The starting design was a helical minibinder of 87 residues, set against an ABM domain-containing protein from unclassified Alphaproteobacteria.

Target sequence: MAVTVIAKVKAEQGMATIWVSAFKEILPDTRVYEANISIELIQNQDDLSVLLPIEQWETRAQYENYLTWRTEIGTLPKIVEQIHGPPNIRYFNPTDS

Starting binder sequence: DKDREEFMLVARAMGKILQEATGKDPDEVTEKDPSEVFKALGGEEGVLNYLRSVLKEEGVDVDIDDLSPSNLELLKIIIKGFAKANQ

Modelled complex:
């Protein structure tokens, strides 16, 4: 059973498009990473500073391997330093509803 | 922190470039506008050169050639993302 991962990112005011551009550069590598099923970046209509990568992975452990890789190559720490507070990562069971 | 502050100044200048070119709020995400700006300015080097001129014109005391390696790498990720607006 796949896992859905939602990784809430809050941009500083005026920065949302800048971060969307950054994600456009890095997400192709995510989509070809082992066990990634899909990833889509969406924006909250009521708070444009809130960006959500909505992700499907084969297992949670494989997603956590991906996070380790992003940390080791430096991509994730660089982004985390510049956004408004730490990202909020939540894990969900697909319910096929 | 000085590195975070310098990056934020540069990133805000980039947002202003997009806003001036498109007339849109820099928090309003569009699929085409960054790609059109990227092409119009002549690619990554063109964007960097224009950003240098905007920072100077705005009186922002940041030289992008002296950014930390981390900040420069993140800036280049953002600029390369401009080219991919129609992914």
């Amino acid at each position: 059973m796949a896992v859905t991962v939602i990784a809430k990112v809050k941009a500083e005011q005026g920065m949302a498009t800048i971060w969307v551009s950054a994600f456009k550069e890095i997400l192709p590598d995510t989509r070809v990473y082992e066990a990634n099923i899909s990833i889509e970046l969406i924006q909250n209509q009521d708070d444009l500073s809130v960006l959500l990568p909505i992700e499907q992975w084969e297992t949670r452990a494989q997603y956590e391997n991906y996070l380790t890789w992003r940390t080791e190559i430096g991509t994730l720490p660089k982004i985390v330093e510049q956004i408004h507070g730490p990202p909020n990562i939540r894990y969900f069971n697909p319910t096929d509803s | 922190d000085k590195d975070r502050e310098e990056f934020m100044l540069v990133a805000r200048a980039m947002g202003k470039i997009l806003q001036e070119a498109t007339g849109k709020d820099p928090d309003e995400v569009t699929e085409k506008d960054p790609s059109e700006v990227f092409k119009a300015l002549g690619g990554e080097e063109g964007v960097l050169n224009y950003l240098r001129s905007v920072l100077k014109e705005e009186g922002v005391d940041v030289d992008i050639d002296d950014l930390s390696p981390s900040n420069l790498e993140l800036l280049k990720i953002i600029i390369k993302g401009f080219a991919k607006a129609n992914q």

The binder's first helix lay against the target's Glu12, Met15 and Gln82, and the loop after it hydrogen-bonded to the target backbone from Gly14 to Thr17. Its fourth helix covered a nonpolar patch formed by the target's Ile18, Trp19 and Ala22, bordered by Glu25 and Lys78. All structures and binding changes described here were computed, and none was measured.

Applied to this binder, asparagine in place of Gly15 was predicted to benefit binding. The glycine, in the first helix, had only grazed the target's Ile18. Asparagine reached across to hydrogen-bond to the backbone of target Gly14 while resting against Met15 and Ile18. A short amide probably suited this spot because it could both fill space and satisfy an exposed backbone group. Although the helix lost its contacts with target Glu12, binder Asp3 gained a salt bridge to Lys78, and the variant became the best design so far.

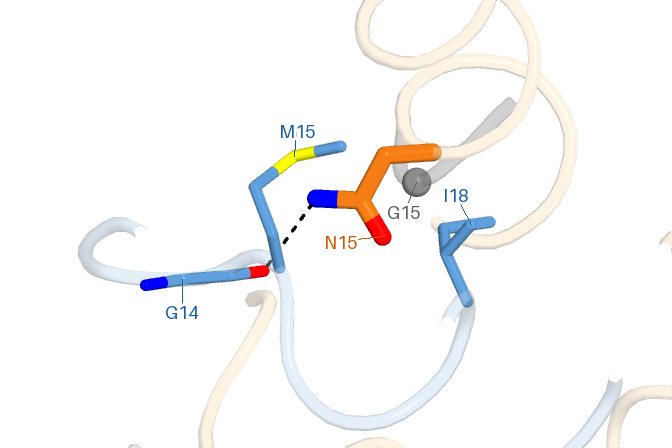
Asparagine in place of Gly15 beside target Gly14, Met15 and Ile18, with the old residue gray, the new one orange and the target blue. Dashes in these pictures mark polar contacts in a single prediction; some don't hold up in repeat predictions, and the text doesn't count them.

Aspartate in place of Glu28, together with lysine in place of Pro34, seemed to enhance predicted affinity. Neither acid at loop position 28 held a steady contact with the target. In the second helix, proline had simply leaned on target Thr17, whereas lysine kept that contact and added hydrogen bonds to the Thr17 backbone and to the Thr17 and Ser21 side chains. A flexible donor among hydroxyl groups was the likelier source of the gain, though it was not tested alone. Both mutations were carried forward.

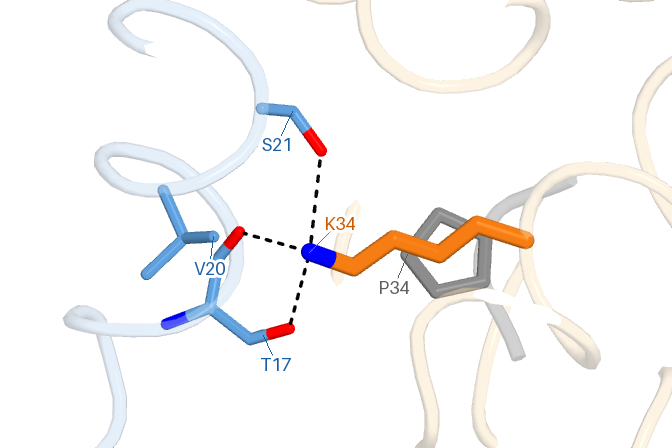
Lysine in place of Pro34, with target Thr17, Val20 and Ser21.

As a result of isoleucine in place of Leu74 and lysine in place of Phe82, computed affinity decreased sharply. No reliable bound structure emerged. Both positions lay in the fourth helix, where leucine had nestled against the target's Trp19, Lys78 and Ile79, and phenylalanine against Ile18 and Ser21. Branching close to the backbone may have spoiled the first fit, or a charge beside Ile18 the second. The pair was discarded.

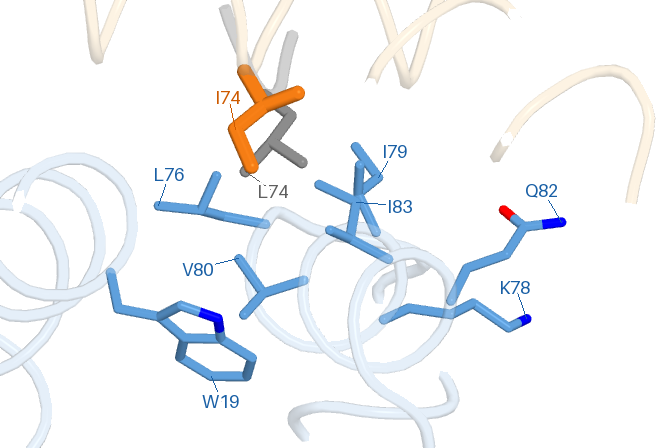
Isoleucine in place of Leu74, with target residues including Trp19, Lys78 and Ile79.

For the variant with aspartate in place of Pro26, histidine in place of Glu31 and leucine in place of Lys34, modelled binding deteriorated greatly. In the loop, the aspartate's backbone made a hydrogen bond to target Thr17, which proline had scarcely reached. In the second helix, histidine lay against target Lys24 as glutamate had, but without the complementary charge. Leucine still touched Thr17 but could not replace the lysine's hydrogen bonds, a plausible cost among several. None of these mutations was kept.

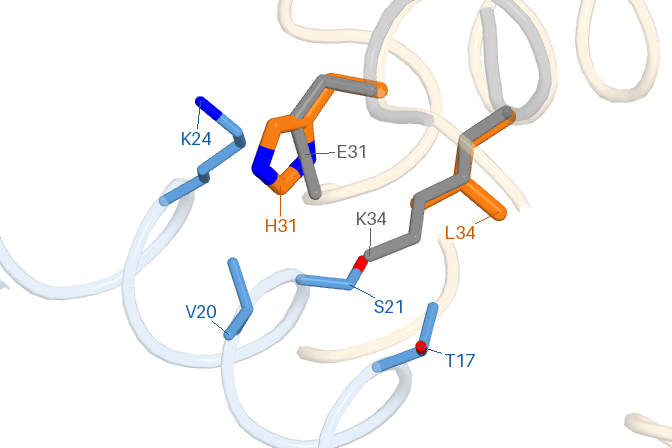
Leucine in place of Lys34 and histidine in place of Glu31, with target Thr17, Val20, Ser21 and Lys24.

Carrying arginine in place of Lys80, the binder was expected to attach with about equal firmness. Either long, positive side chain reached from the fourth helix to lie against target Glu25, so the exchange altered little. Lysine stayed.

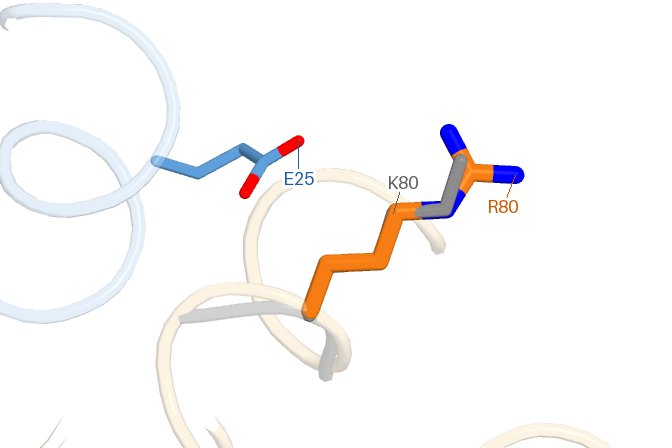
Arginine in place of Lys80, with target Glu25.

Methionine in place of Phe7, leucine in place of Ala11 and glutamine in place of Glu31 were together predicted to be beneficial. In the first helix, methionine took over the phenylalanine's contact with target Gln82. One turn along, alanine had hardly reached Met15 and Ile18, but leucine extended to Trp19 and Gln82. Glutamine, in the second helix, drew back from target Lys24. Covering the tryptophan with a larger nonpolar group offered the readiest explanation, although the mutations were not separated. This variant became the best design so far.

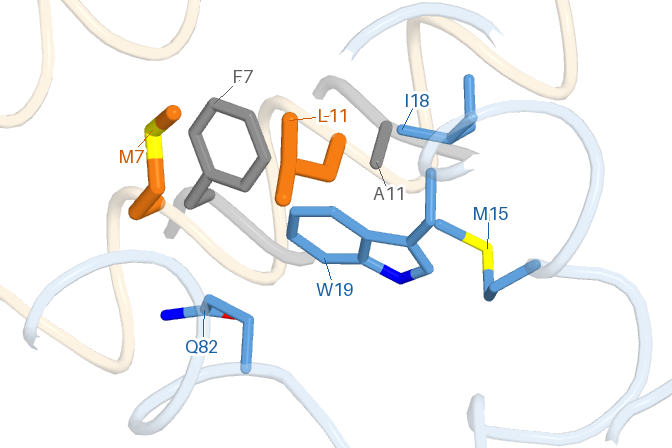
Leucine in place of Ala11 and methionine in place of Phe7, with target Met15, Ile18, Trp19 and Gln82.

Glutamate in place of Leu11, glutamine in place of Leu18 and isoleucine in place of Gln31 seemed to diminish predicted affinity severely. Glutamate only brushed the target's Trp19 and Gln82, where leucine had sat snugly, and it brought a charge into largely nonpolar surroundings. Glutamine, farther along the first helix, gained a hydrogen bond to target Thr17, while isoleucine made no lasting contact. The new bond apparently could not offset the losses, and the variant was dropped.

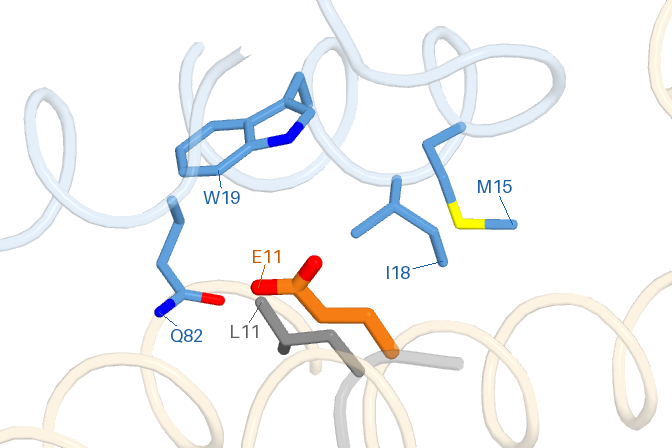
Glutamate in place of Leu11, with target Met15, Ile18, Trp19 and Gln82.

With histidine in place of Asp27, computed affinity held about steady. Both residues touched target Leu48 from the binder's loop, suggesting that this contact did not depend on a negative charge. Aspartate was retained.

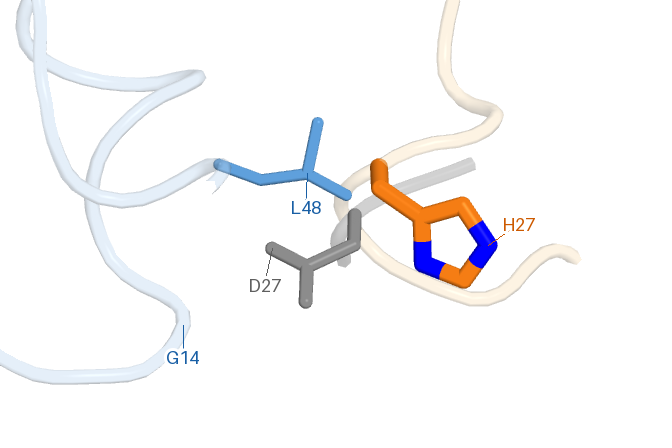
Histidine in place of Asp27, with target Gly14 and Leu48.

For the variant with phenylalanine in place of Leu18, leucine in place of Ser68 and isoleucine in place of Gly81, predicted binding deteriorated drastically. The complex could not be modelled with confidence. Each original residue had only skirted the target: Leu18 near Thr17 and Ile18, the loop residue Ser68 near Lys78, and Gly81 of the fourth helix near Ser21, Lys24 and Glu25. All the replacements were bulkier, and light contact need not mean spare room. Crowding was possible, but its source was unresolved, and the mutations were abandoned.

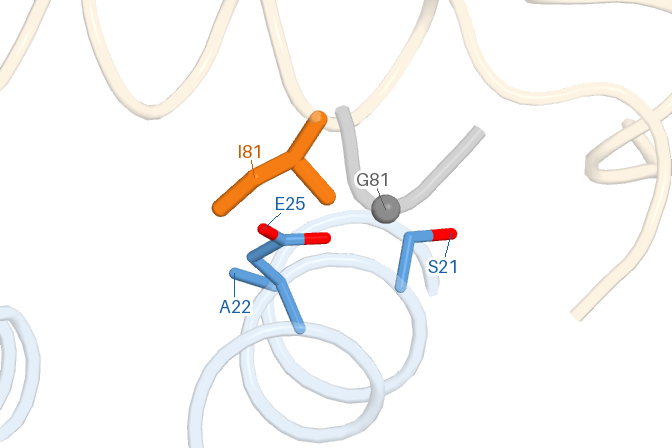
Isoleucine in place of Gly81, with target Ser21, Ala22 and Glu25.

Carrying histidine in place of Arg4 and leucine in place of Ile77, the binder was expected to attach much less firmly. Arginine, early in the first helix, had rested on target Glu81 with its backbone bonded to Gln82, and histidine hydrogen-bonded to both residues. In the fourth helix, leucine met the same Ala22, Glu25 and Ile26 as isoleucine had. Elsewhere, binder Asp3 lost its salt bridge and Leu11 its contact with Gln82, but the contacts did not clearly explain so large a fall. The pair was not kept.

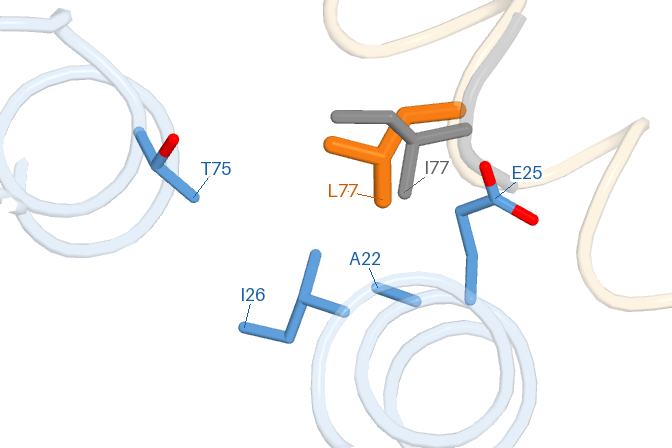
Leucine in place of Ile77, with target Ala22, Glu25, Ile26 and Thr75.

Applied together, threonine in place of Met8, asparagine in place of Pro26 and valine in place of Ile78 were predicted to be roughly neutral. Threonine added a side-chain hydrogen bond from the first helix to target Gln82, and asparagine remained as peripheral as proline. In the fourth helix, the shorter valine kept the contact with target Ile18 but lost that with Ala22. Small gains and losses may have cancelled, and the best design so far stood.

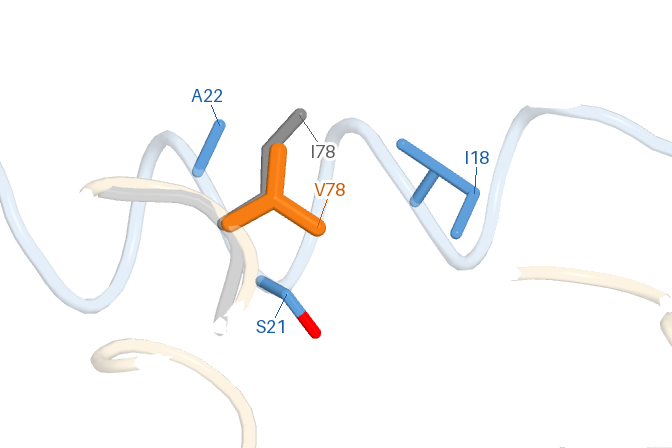
Valine in place of Ile78, with target Ile18, Ser21 and Ala22.

Methionine in place of Phe82 seemed to leave predicted affinity intact. The ring had by now been resting only on target Ser21, which methionine touched more faintly. An aromatic group thus appeared dispensable here, though phenylalanine was retained.

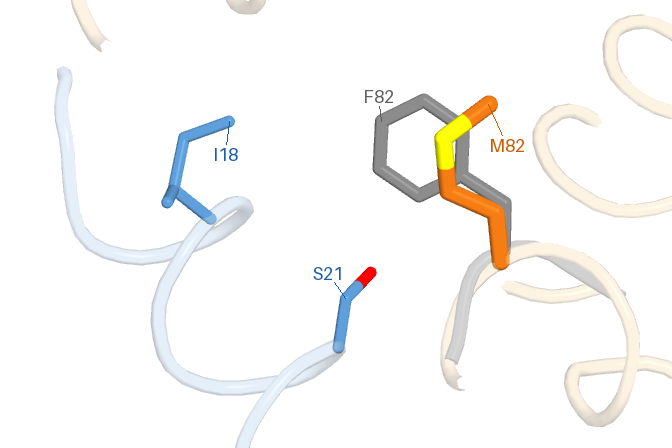
Methionine in place of Phe82, with target Ile18 and Ser21.

After aspartate was put in place of Gln87, computed affinity was essentially unchanged. The binder's last residue lost its backbone hydrogen bond to target Lys24 and formed no stable substitute. A bond at a chain end, where fraying is common, was probably worth little. Glutamine stayed.

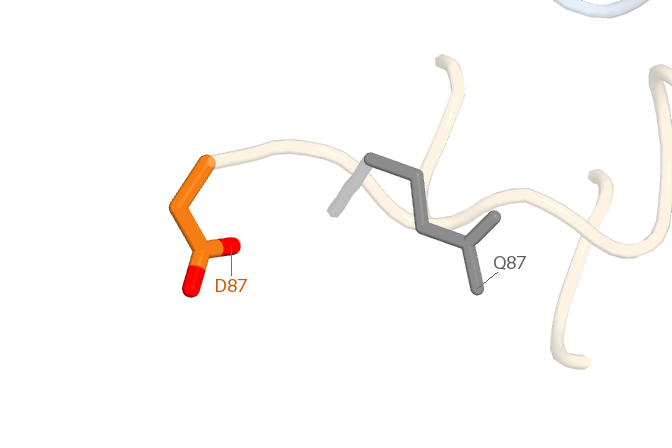
Aspartate in place of Gln87, with the old binder laid onto the new pose and no target residue close enough to be drawn.

For the variant with serine in place of Ile78, modelled binding deteriorated. Isoleucine had covered the target's Ile18 and Ala22, whereas the small, polar serine made only glancing contact with Ile18 and Ser21. Binder Lys34 also lost its hydrogen bond to Ser21. Given that valine had been tolerated in an earlier combination, this position appeared to need some nonpolar bulk. Isoleucine was kept.

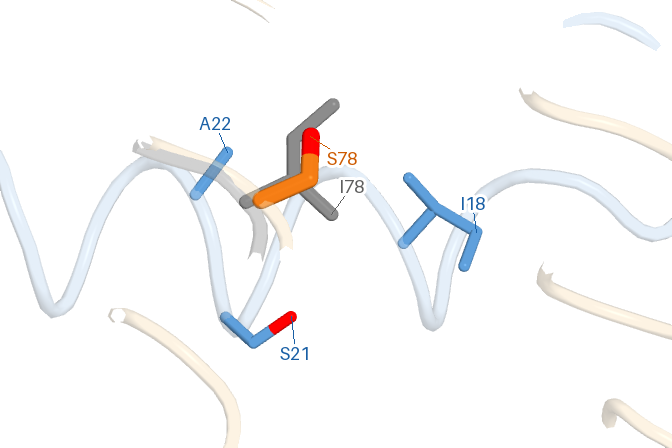
Serine in place of Ile78, with target Ile18, Ser21 and Ala22.

Carrying lysine in place of Arg4, the binder was expected to hold on about as firmly as before. Lysine gave up the arginine's contact with target Glu81 but preserved the positive charge and the backbone hydrogen bond to Gln82. The guanidinium group itself seemed unnecessary, but with nothing gained, arginine remained.

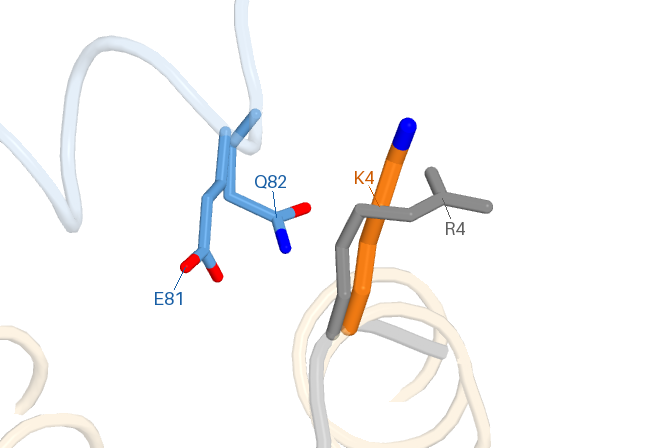
Lysine in place of Arg4, with target Glu81 and Gln82.

Proline in place of Arg4, combined with tyrosine in place of Gly81, was predicted to be highly detrimental. No dependable binding arrangement was found. Proline lacks a backbone amide hydrogen and may have disturbed the first helix where it met target Glu81 and Gln82. Tyrosine put a large ring where glycine had passed close to target Ser21, Lys24 and Glu25. Either could have been responsible, and neither was kept.

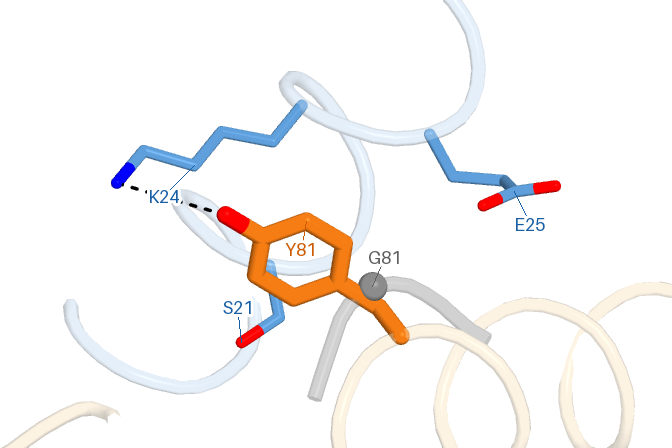
Tyrosine in place of Gly81, with target Ser21, Lys24 and Glu25.

Valine in place of Lys34, together with alanine in place of Gly81, seemed to diminish computed affinity markedly. Valine lost the lysine's hydrogen bonds to target Thr17 and Ser21 and scarcely reached either residue. Alanine pressed on Ser21, while binder Leu11 came away from Trp19 and Ser70 from Lys78. Even a methyl group may have shifted the fourth helix, though the lost hydrogen bonds could equally explain the result. The pair was discarded.

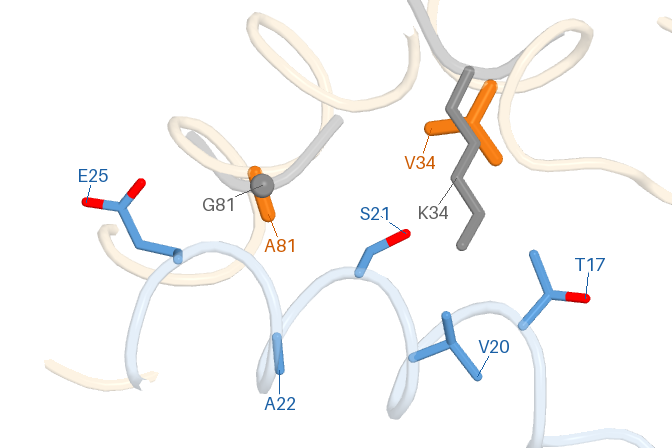
Valine in place of Lys34 and alanine in place of Gly81, with target Thr17, Val20, Ser21, Ala22 and Glu25.

The best design overall therefore carried Met7, Leu11, Asn15, Asp28, Gln31 and Lys34. It was predicted to bind far better than the starting design, through a confidently modelled interface.

Final binder sequence: DKDREEMMLVLRAMNKILQEATGKDPDDVTQKDKSEVFKALGGEEGVLNYLRSVLKEEGVDVDIDDLSPSNLELLKIIIKGFAKANQ

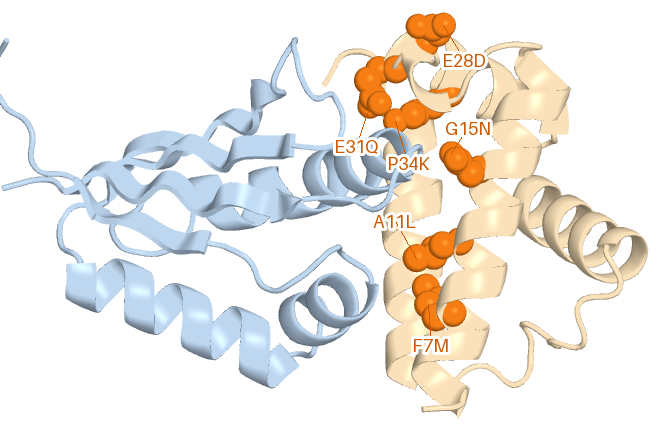
The whole final complex, with the target pale blue, the binder pale orange and the side chains that differ from the start as orange spheres.

The predictions favored a binder that covered the target's Ile18, Trp19, Ala22 and Ile26 with aliphatic side chains, here Leu11, Leu74, Ile77 and Ile78. Around that core they favored hydrogen-bond donors, with Asn15 reaching the backbone of target Gly14 and Lys34 reaching Thr17 and Ser21. Complementary charges lined the rim, pairing binder Asp3 with target Lys78 and binder Lys84 with target Glu25. Binder positions 4, 27, 80, 82 and 87 each tolerated a single substitution without predicted gain.

The clearest thing to avoid was a small polar residue at binder position 78. Large predicted losses also accompanied a charge at position 11 or 82, a nonpolar residue at 34, a swap between leucine and isoleucine at 74 or 77, and every side chain tried in place of Gly81, although each of these was seen only alongside other mutations.